The starting design was an antibody Fv, a paired heavy and light variable domain, directed at an AMP-binding enzyme C-terminal domain-containing protein from Mycobacterium. All structures and outcomes described here came from computation, so any effect on binding is a prediction and not a laboratory result.

Target sequence: MIVRGGFKIAPETVVRVLRGHEAVADAAVAGIPDQRLGQIPVAGVELRAGASTTPDKLREHCRSTLTPYEVPAEIYIVDKLPRGAALKIDRRQLIAMLESRRKEPRCARRNMSGNH

Starting design: VH: EVQLVESGGGLVQPGGSLRLSCAASGYTDDIGAVHWVRQAPGKGLEWIGGIDTDVDFAIFSPKFKGRFTISADTSKNTAYLQMNSLRAEDTAVYYCARVSNTGGFAYWGQGTLVTVSS VL: DIQMTQSPSSLSASVGDRVTITCRASSSIDDDSLHWYQQKPGKAPKLLIYSASNLQSGVPSRFSGSRSGTDFTLTISSLQPEDFATYYCQQNDNLYTFGQGTKVEIK

Binder residues carry the prefix H: for the heavy chain or L: for the light chain, and residues without a prefix belong to the target. Numbering runs sequentially along each chain and follows no antibody scheme.

The Fv sat over the target segment from Arg4 to Lys8 and two neighboring patches, one around Arg36 and the other at the helical residues Pro68 and Tyr69. In CDR-H2, H:Asp52 formed a salt bridge with Arg4, H:Asp54 paired with both Arg4 and Arg36, and H:Val55 and H:Phe57 lay against the helix. H:Ala33, H:His35, H:Ile59, H:Val99 and L:Tyr96 surrounded Gly5, Gly6 and Phe7. H:Arg98 hydrogen-bonded to the backbone of Arg36, while L:Asp32, L:Ser33 and L:Asp93 engaged Lys8.

The first variant put glycine in place of H:Asp30, in CDR-H1, and was superior by the score. The aspartate had rested against Arg36 without forming a salt bridge, and the glycine only grazed that residue. An acid beside an arginine looks attractive, but burying a carboxylate without a well-placed partner can cost more than it returns. That may have been the case here, or glycine may have let the loop settle more comfortably. This variant became the parent sequence, the running best against which new replacements were compared.

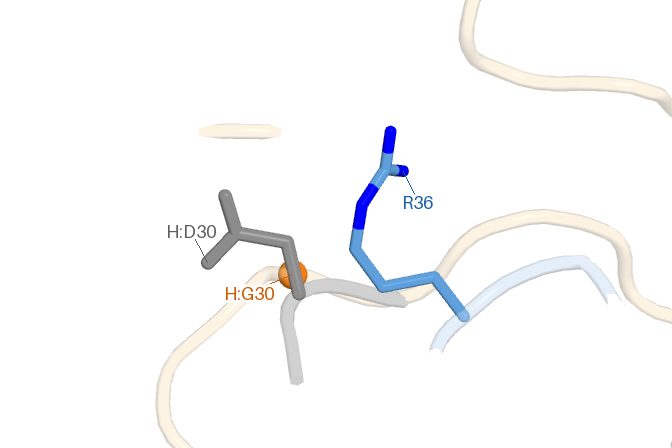
Glycine in place of H:Asp30 beside Arg36, with the old side chain in gray, the new residue in orange and the target in blue. Only one of the repeated predictions is pictured each time, with dashes for its possible hydrogen bonds; the discussion ignores those that don't recur across predictions.

Next door, tyrosine in place of H:Asp29 left the score about level. The aspartate had touched Arg36 and made a backbone hydrogen bond to it. The tyrosine kept the touch but lost that bond, and instead lay against Gln35 and hydrogen-bonded to it. Elsewhere, H:His35 gained contact with Phe7 and H:Ile59 with Tyr69. The new contacts apparently offered no net advantage, and the parent sequence kept its aspartate.

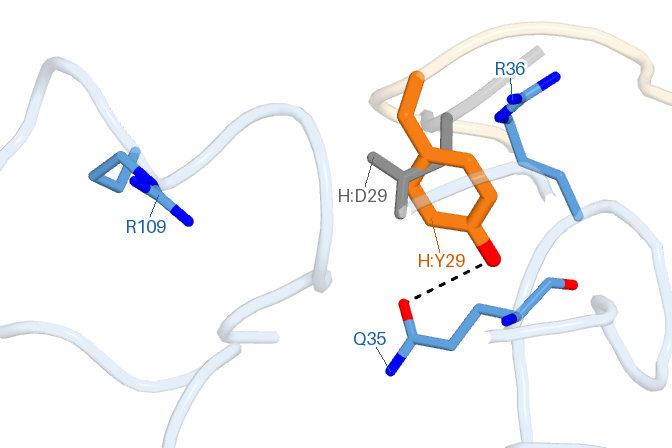
Tyrosine in place of H:Asp29, shown with Gln35, Arg36 and Arg109.

With arginine in place of H:Asp54, in CDR-H2, the variant was far inferior by the score. In the parent sequence this aspartate formed a salt bridge with Arg36. After the replacement the complex could not be modelled with confidence, so no new contacts could be read from it. The likely cause was the charge reversal, which removed an ion pair and brought a long, positive side chain toward a surface already carrying Arg4 and Arg36. The aspartate stayed.

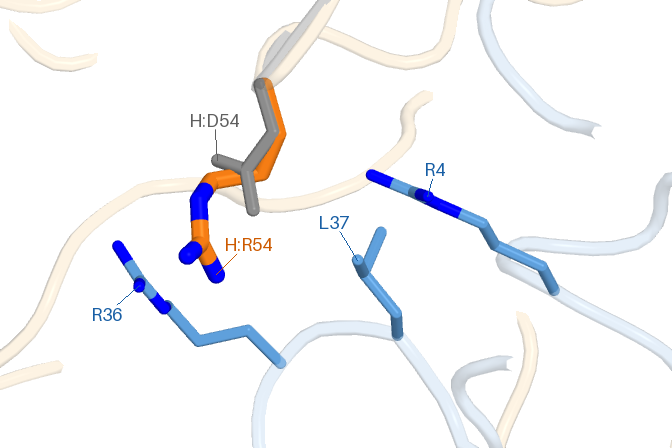
Arginine in place of H:Asp54, shown with Arg4, Arg36 and Leu37.

Glutamate in place of H:Gly30 produced a variant comparable to the parent sequence by the score. Where glycine had only brushed Arg36, glutamate lay along it and made the salt bridge that the original, shorter aspartate had not. H:Thr28 also reached Gln35, H:Ile31 made a backbone hydrogen bond to Arg36, and H:His35 met Phe7. Against these gains, H:Asp29 stopped resting on Arg36 and H:Asp52 lost contact with Phe7. Negative charge was thus tolerated here, which suggests that the aspartate's drawback had been its geometry. Glycine was retained.

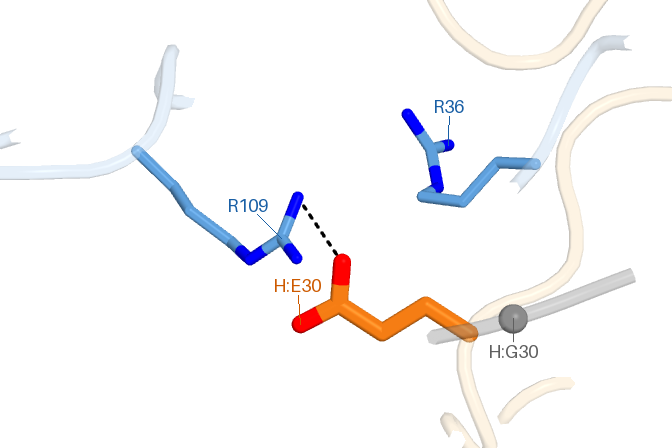
Glutamate in place of H:Gly30, shown with Arg36 and Arg109.

In CDR-L3, phenylalanine in place of L:Tyr96 proved superior by the score. The tyrosine had lain on Gly6 and hydrogen-bonded to its backbone. Phenylalanine, lacking the hydroxyl, gave up that bond but touched both Gly6 and Phe7. Around it, H:His35 gained contact with Phe7, H:Ile59 reached Tyr69 and L:Asp30 formed a salt bridge with Lys8, while H:Asp52 came away from Phe7. Glycine leaves a flat stretch of backbone exposed, and a plain ring may have fitted against this surface and the neighboring aromatic group better than a ring with a hydroxyl to accommodate. The replacement joined H:Gly30 in the parent sequence.

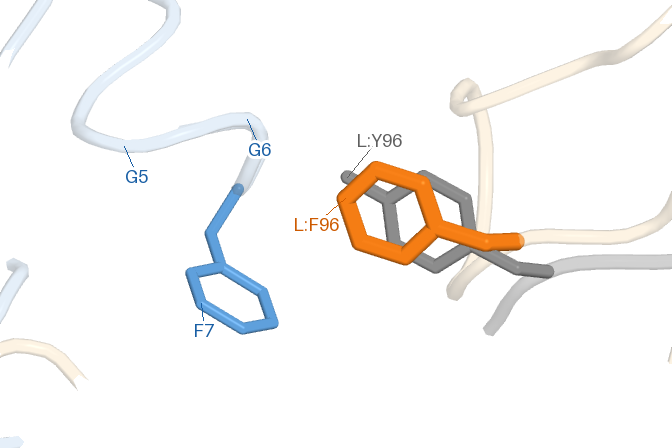
Phenylalanine in place of L:Tyr96, shown with Gly5, Gly6 and Phe7.

Serine in place of H:Asn101, in CDR-H3, made no appreciable difference to the score. Both small polar residues rested against Gly38, although H:Asp29 lost its backbone hydrogen bond to Arg36 in the variant. The contact with Gly38 seemingly did not require the asparagine's amide. The parent sequence was left as it was.

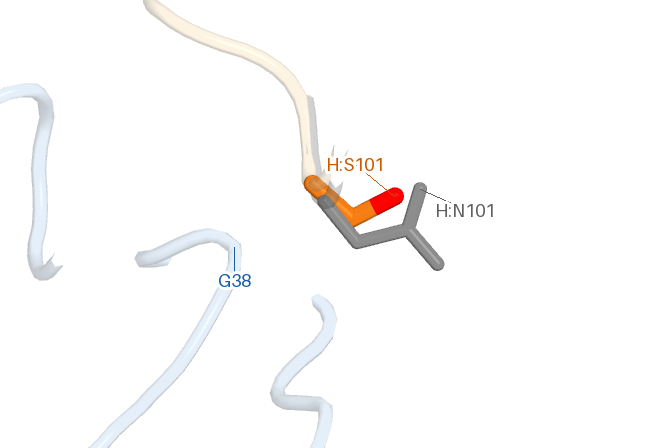
Serine in place of H:Asn101, shown with Gly38.

Tyrosine in place of H:Asp29 was then tried in the parent sequence that carried L:Phe96, and the result was again a tie by the score. This time the tyrosine made only glancing contact with Arg36, giving up the aspartate's closer fit and backbone hydrogen bond without reaching Gln35. Two different arrangements with the same outcome suggested that little depended on this position. The tyrosine was not adopted.

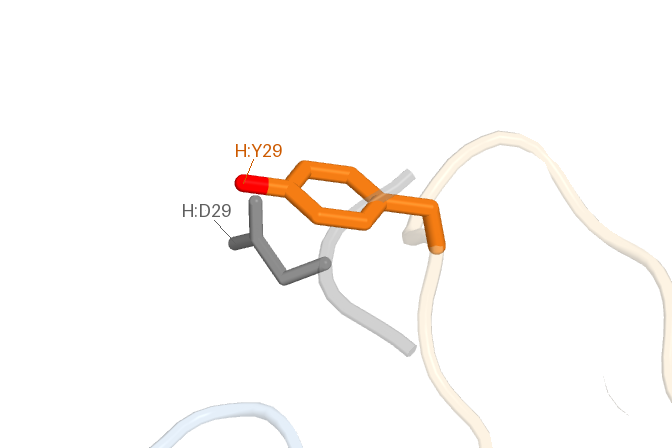
Tyrosine in place of H:Asp29, with the old binder laid onto the new pose and no target residue near enough to be drawn.

A variant with glutamate in place of H:Asp52, in CDR-H2, was inferior by the score. The salt bridge with Arg4 survived, and the longer side chain added close contacts with Arg4 and Leu37, so no lost interaction explained the result. One reading is that aspartate already had the right reach, and the extra methylene crowded the site or strained the ion pair. Even a replacement that conserves charge can be unfavorable, and this one was dropped.

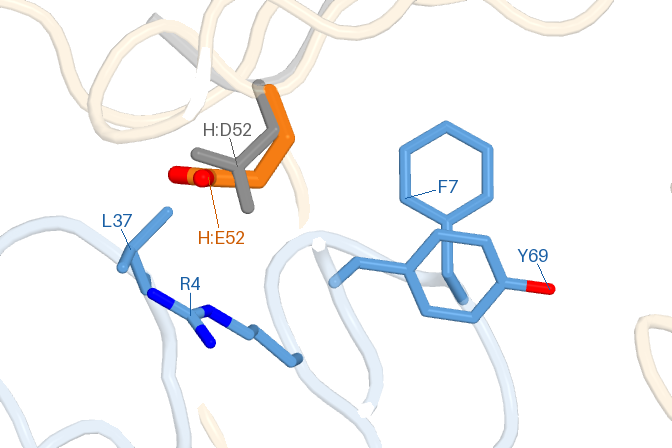
Glutamate in place of H:Asp52, shown with Arg4, Phe7, Leu37 and Tyr69.

Further along that loop, tyrosine in place of H:Phe57 was neither superior nor inferior by the score. Either ring lay against Pro68 and Tyr69, a natural setting for an aromatic side chain. The added hydroxyl found no hydrogen-bond partner on the target and, unlike the one at L:96, appeared to cost nothing. Phenylalanine remained.

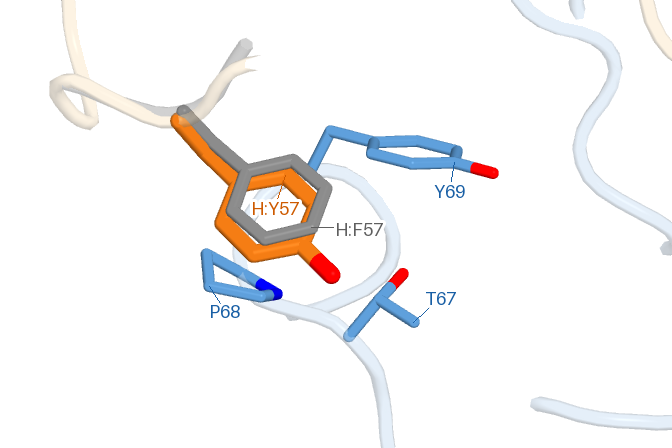
Tyrosine in place of H:Phe57, shown with Thr67, Pro68 and Tyr69.

Glycine in place of H:Asp52 gave a variant that was far inferior by the score. The salt bridge from this position to Arg4 disappeared, leaving the glycine with a backbone hydrogen bond to Tyr69. H:Asp54 switched to Arg4 and abandoned Arg36, which also lost its backbone hydrogen bond from H:Asp29. One acid apparently could not cover for two in this arrangement. Taken with the glutamate result, this suggested that H:52 needed both a carboxylate and a short side chain, and the aspartate was kept.

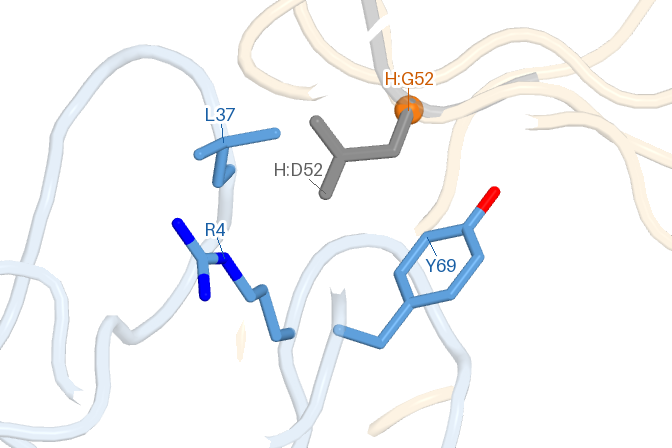
Glycine in place of H:Asp52, shown with Arg4, Leu37 and Tyr69.

On the light chain, valine in place of L:Phe96 was inferior by the score. The ring had covered Gly6 and Phe7, whereas valine made no consistent contact with the target. The framework residue H:Trp47 came against Phe7, but that did not make up the difference. Being nonpolar was evidently not enough, probably because valine was too short to span the gap. The parent sequence kept the ring.

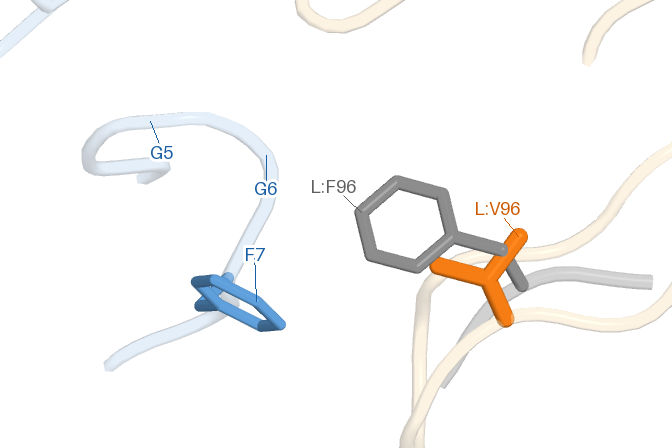
Valine in place of L:Phe96, shown with Gly5, Gly6 and Phe7.

Tyrosine in place of H:Val55, in CDR-H2, came out far inferior by the score. Valine had nestled against Pro68 and Tyr69, but with tyrosine no reliable placement of the binder emerged. The explanation therefore rests on the parent structure, where the space between the loop and the helix may have been too tight for a large ring. The same patch had accepted tyrosine at H:57, so the room available seemed to differ sharply over two positions. Valine was retained.

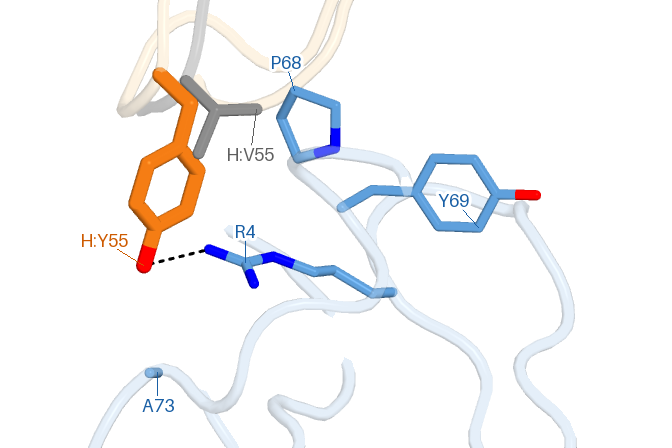
Tyrosine in place of H:Val55, shown with Arg4, Pro68, Tyr69 and Ala73.

When asparagine was put in place of L:Phe96, the variant was inferior by the score. The small polar side chain scarcely reached Gly6 and lost Phe7 altogether. H:His35 gained contact with Gly6, but L:Asn92 lost its hydrogen bond to the Gly6 backbone and H:Asp29 its backbone bond to Arg36. Read together, the residues tried at L:96 pointed to a preference for a broad, nonpolar ring. The asparagine was not carried forward.

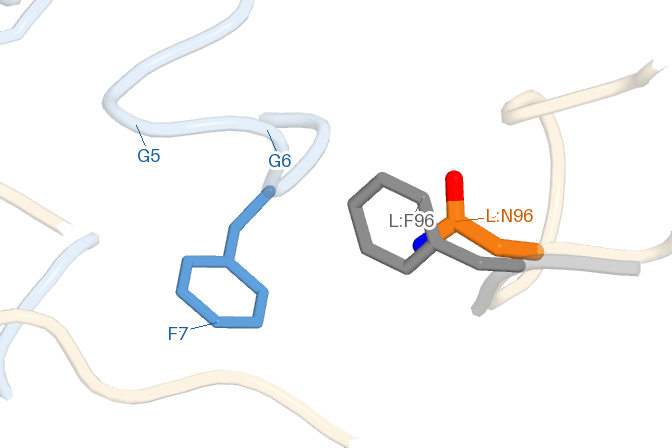
Asparagine in place of L:Phe96, shown with Gly5, Gly6 and Phe7.

In CDR-H3, isoleucine in place of H:Ser100 was superior by the score. The serine had only skimmed Gly38, and the isoleucine had no persistent contact with the target at all. H:Trp47 gained contact with Phe7, but it had also done so in the inferior L:Val96 variant, so the contacts did not explain the improvement. A bulky, branched residue might have steadied the loop from within, though that is conjecture. The replacement entered the parent sequence.

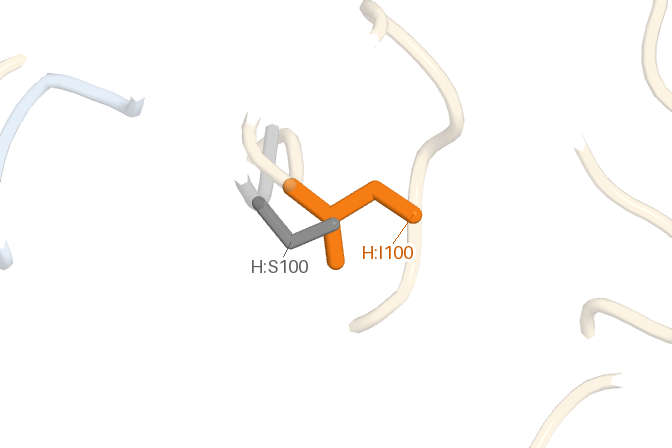
Isoleucine in place of H:Ser100, with no target residue near enough to be drawn.

That variant was the best design overall. It carried H:Gly30, H:Ile100 and L:Phe96, was far superior to the starting design by the score, and had a confidently predicted interface.

Final design: VH: EVQLVESGGGLVQPGGSLRLSCAASGYTDGIGAVHWVRQAPGKGLEWIGGIDTDVDFAIFSPKFKGRFTISADTSKNTAYLQMNSLRAEDTAVYYCARVINTGGFAYWGQGTLVTVSS VL: DIQMTQSPSSLSASVGDRVTITCRASSSIDDDSLHWYQQKPGKAPKLLIYSASNLQSGVPSRFSGSRSGTDFTLTISSLQPEDFATYYCQQNDNLFTFGQGTKVEIK

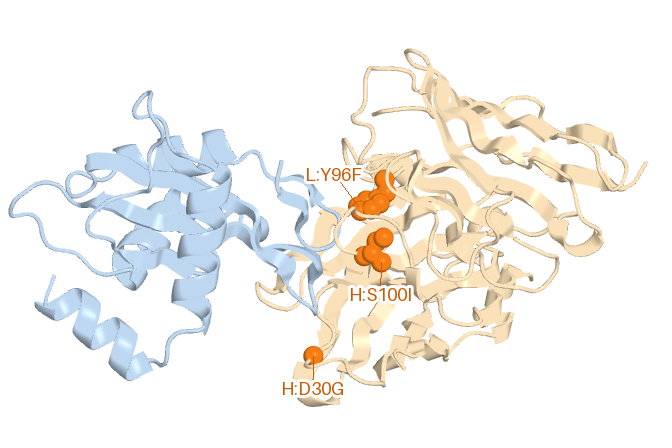
The whole final complex, with the target in pale blue, the binder in pale orange and the side chains that differ from the start as orange spheres.

For this target, the predictions favored a binder that met basic residues with well-placed acids and covered the nonpolar patches with side chains of the right size. The clearest preferences were aspartate at H:52 for Arg4, aspartate at H:54 for Arg36, and phenylalanine at L:96 over Gly6 and Phe7. Against Pro68 and Tyr69, they favored compact valine at H:55 and accepted either phenylalanine or tyrosine at H:57. The final model also surrounded Lys8 with L:Asp30, L:Asp32, L:Ser33 and L:Asp93, and Phe7 with H:His35, H:Trp47 and H:Ile59, although none of these binder positions was varied.

At the margins, the predictions favored glycine or glutamate at H:30 and isoleucine at H:100, and were indifferent to the replacements tried at H:29 and H:101. They argued against positive charge at H:54, lengthening or removing the acid at H:52, a large ring at H:55, and a small or polar side chain at L:96. Throughout, fit appeared to matter more for predicted binding than simply adding a hydrogen bond or salt bridge.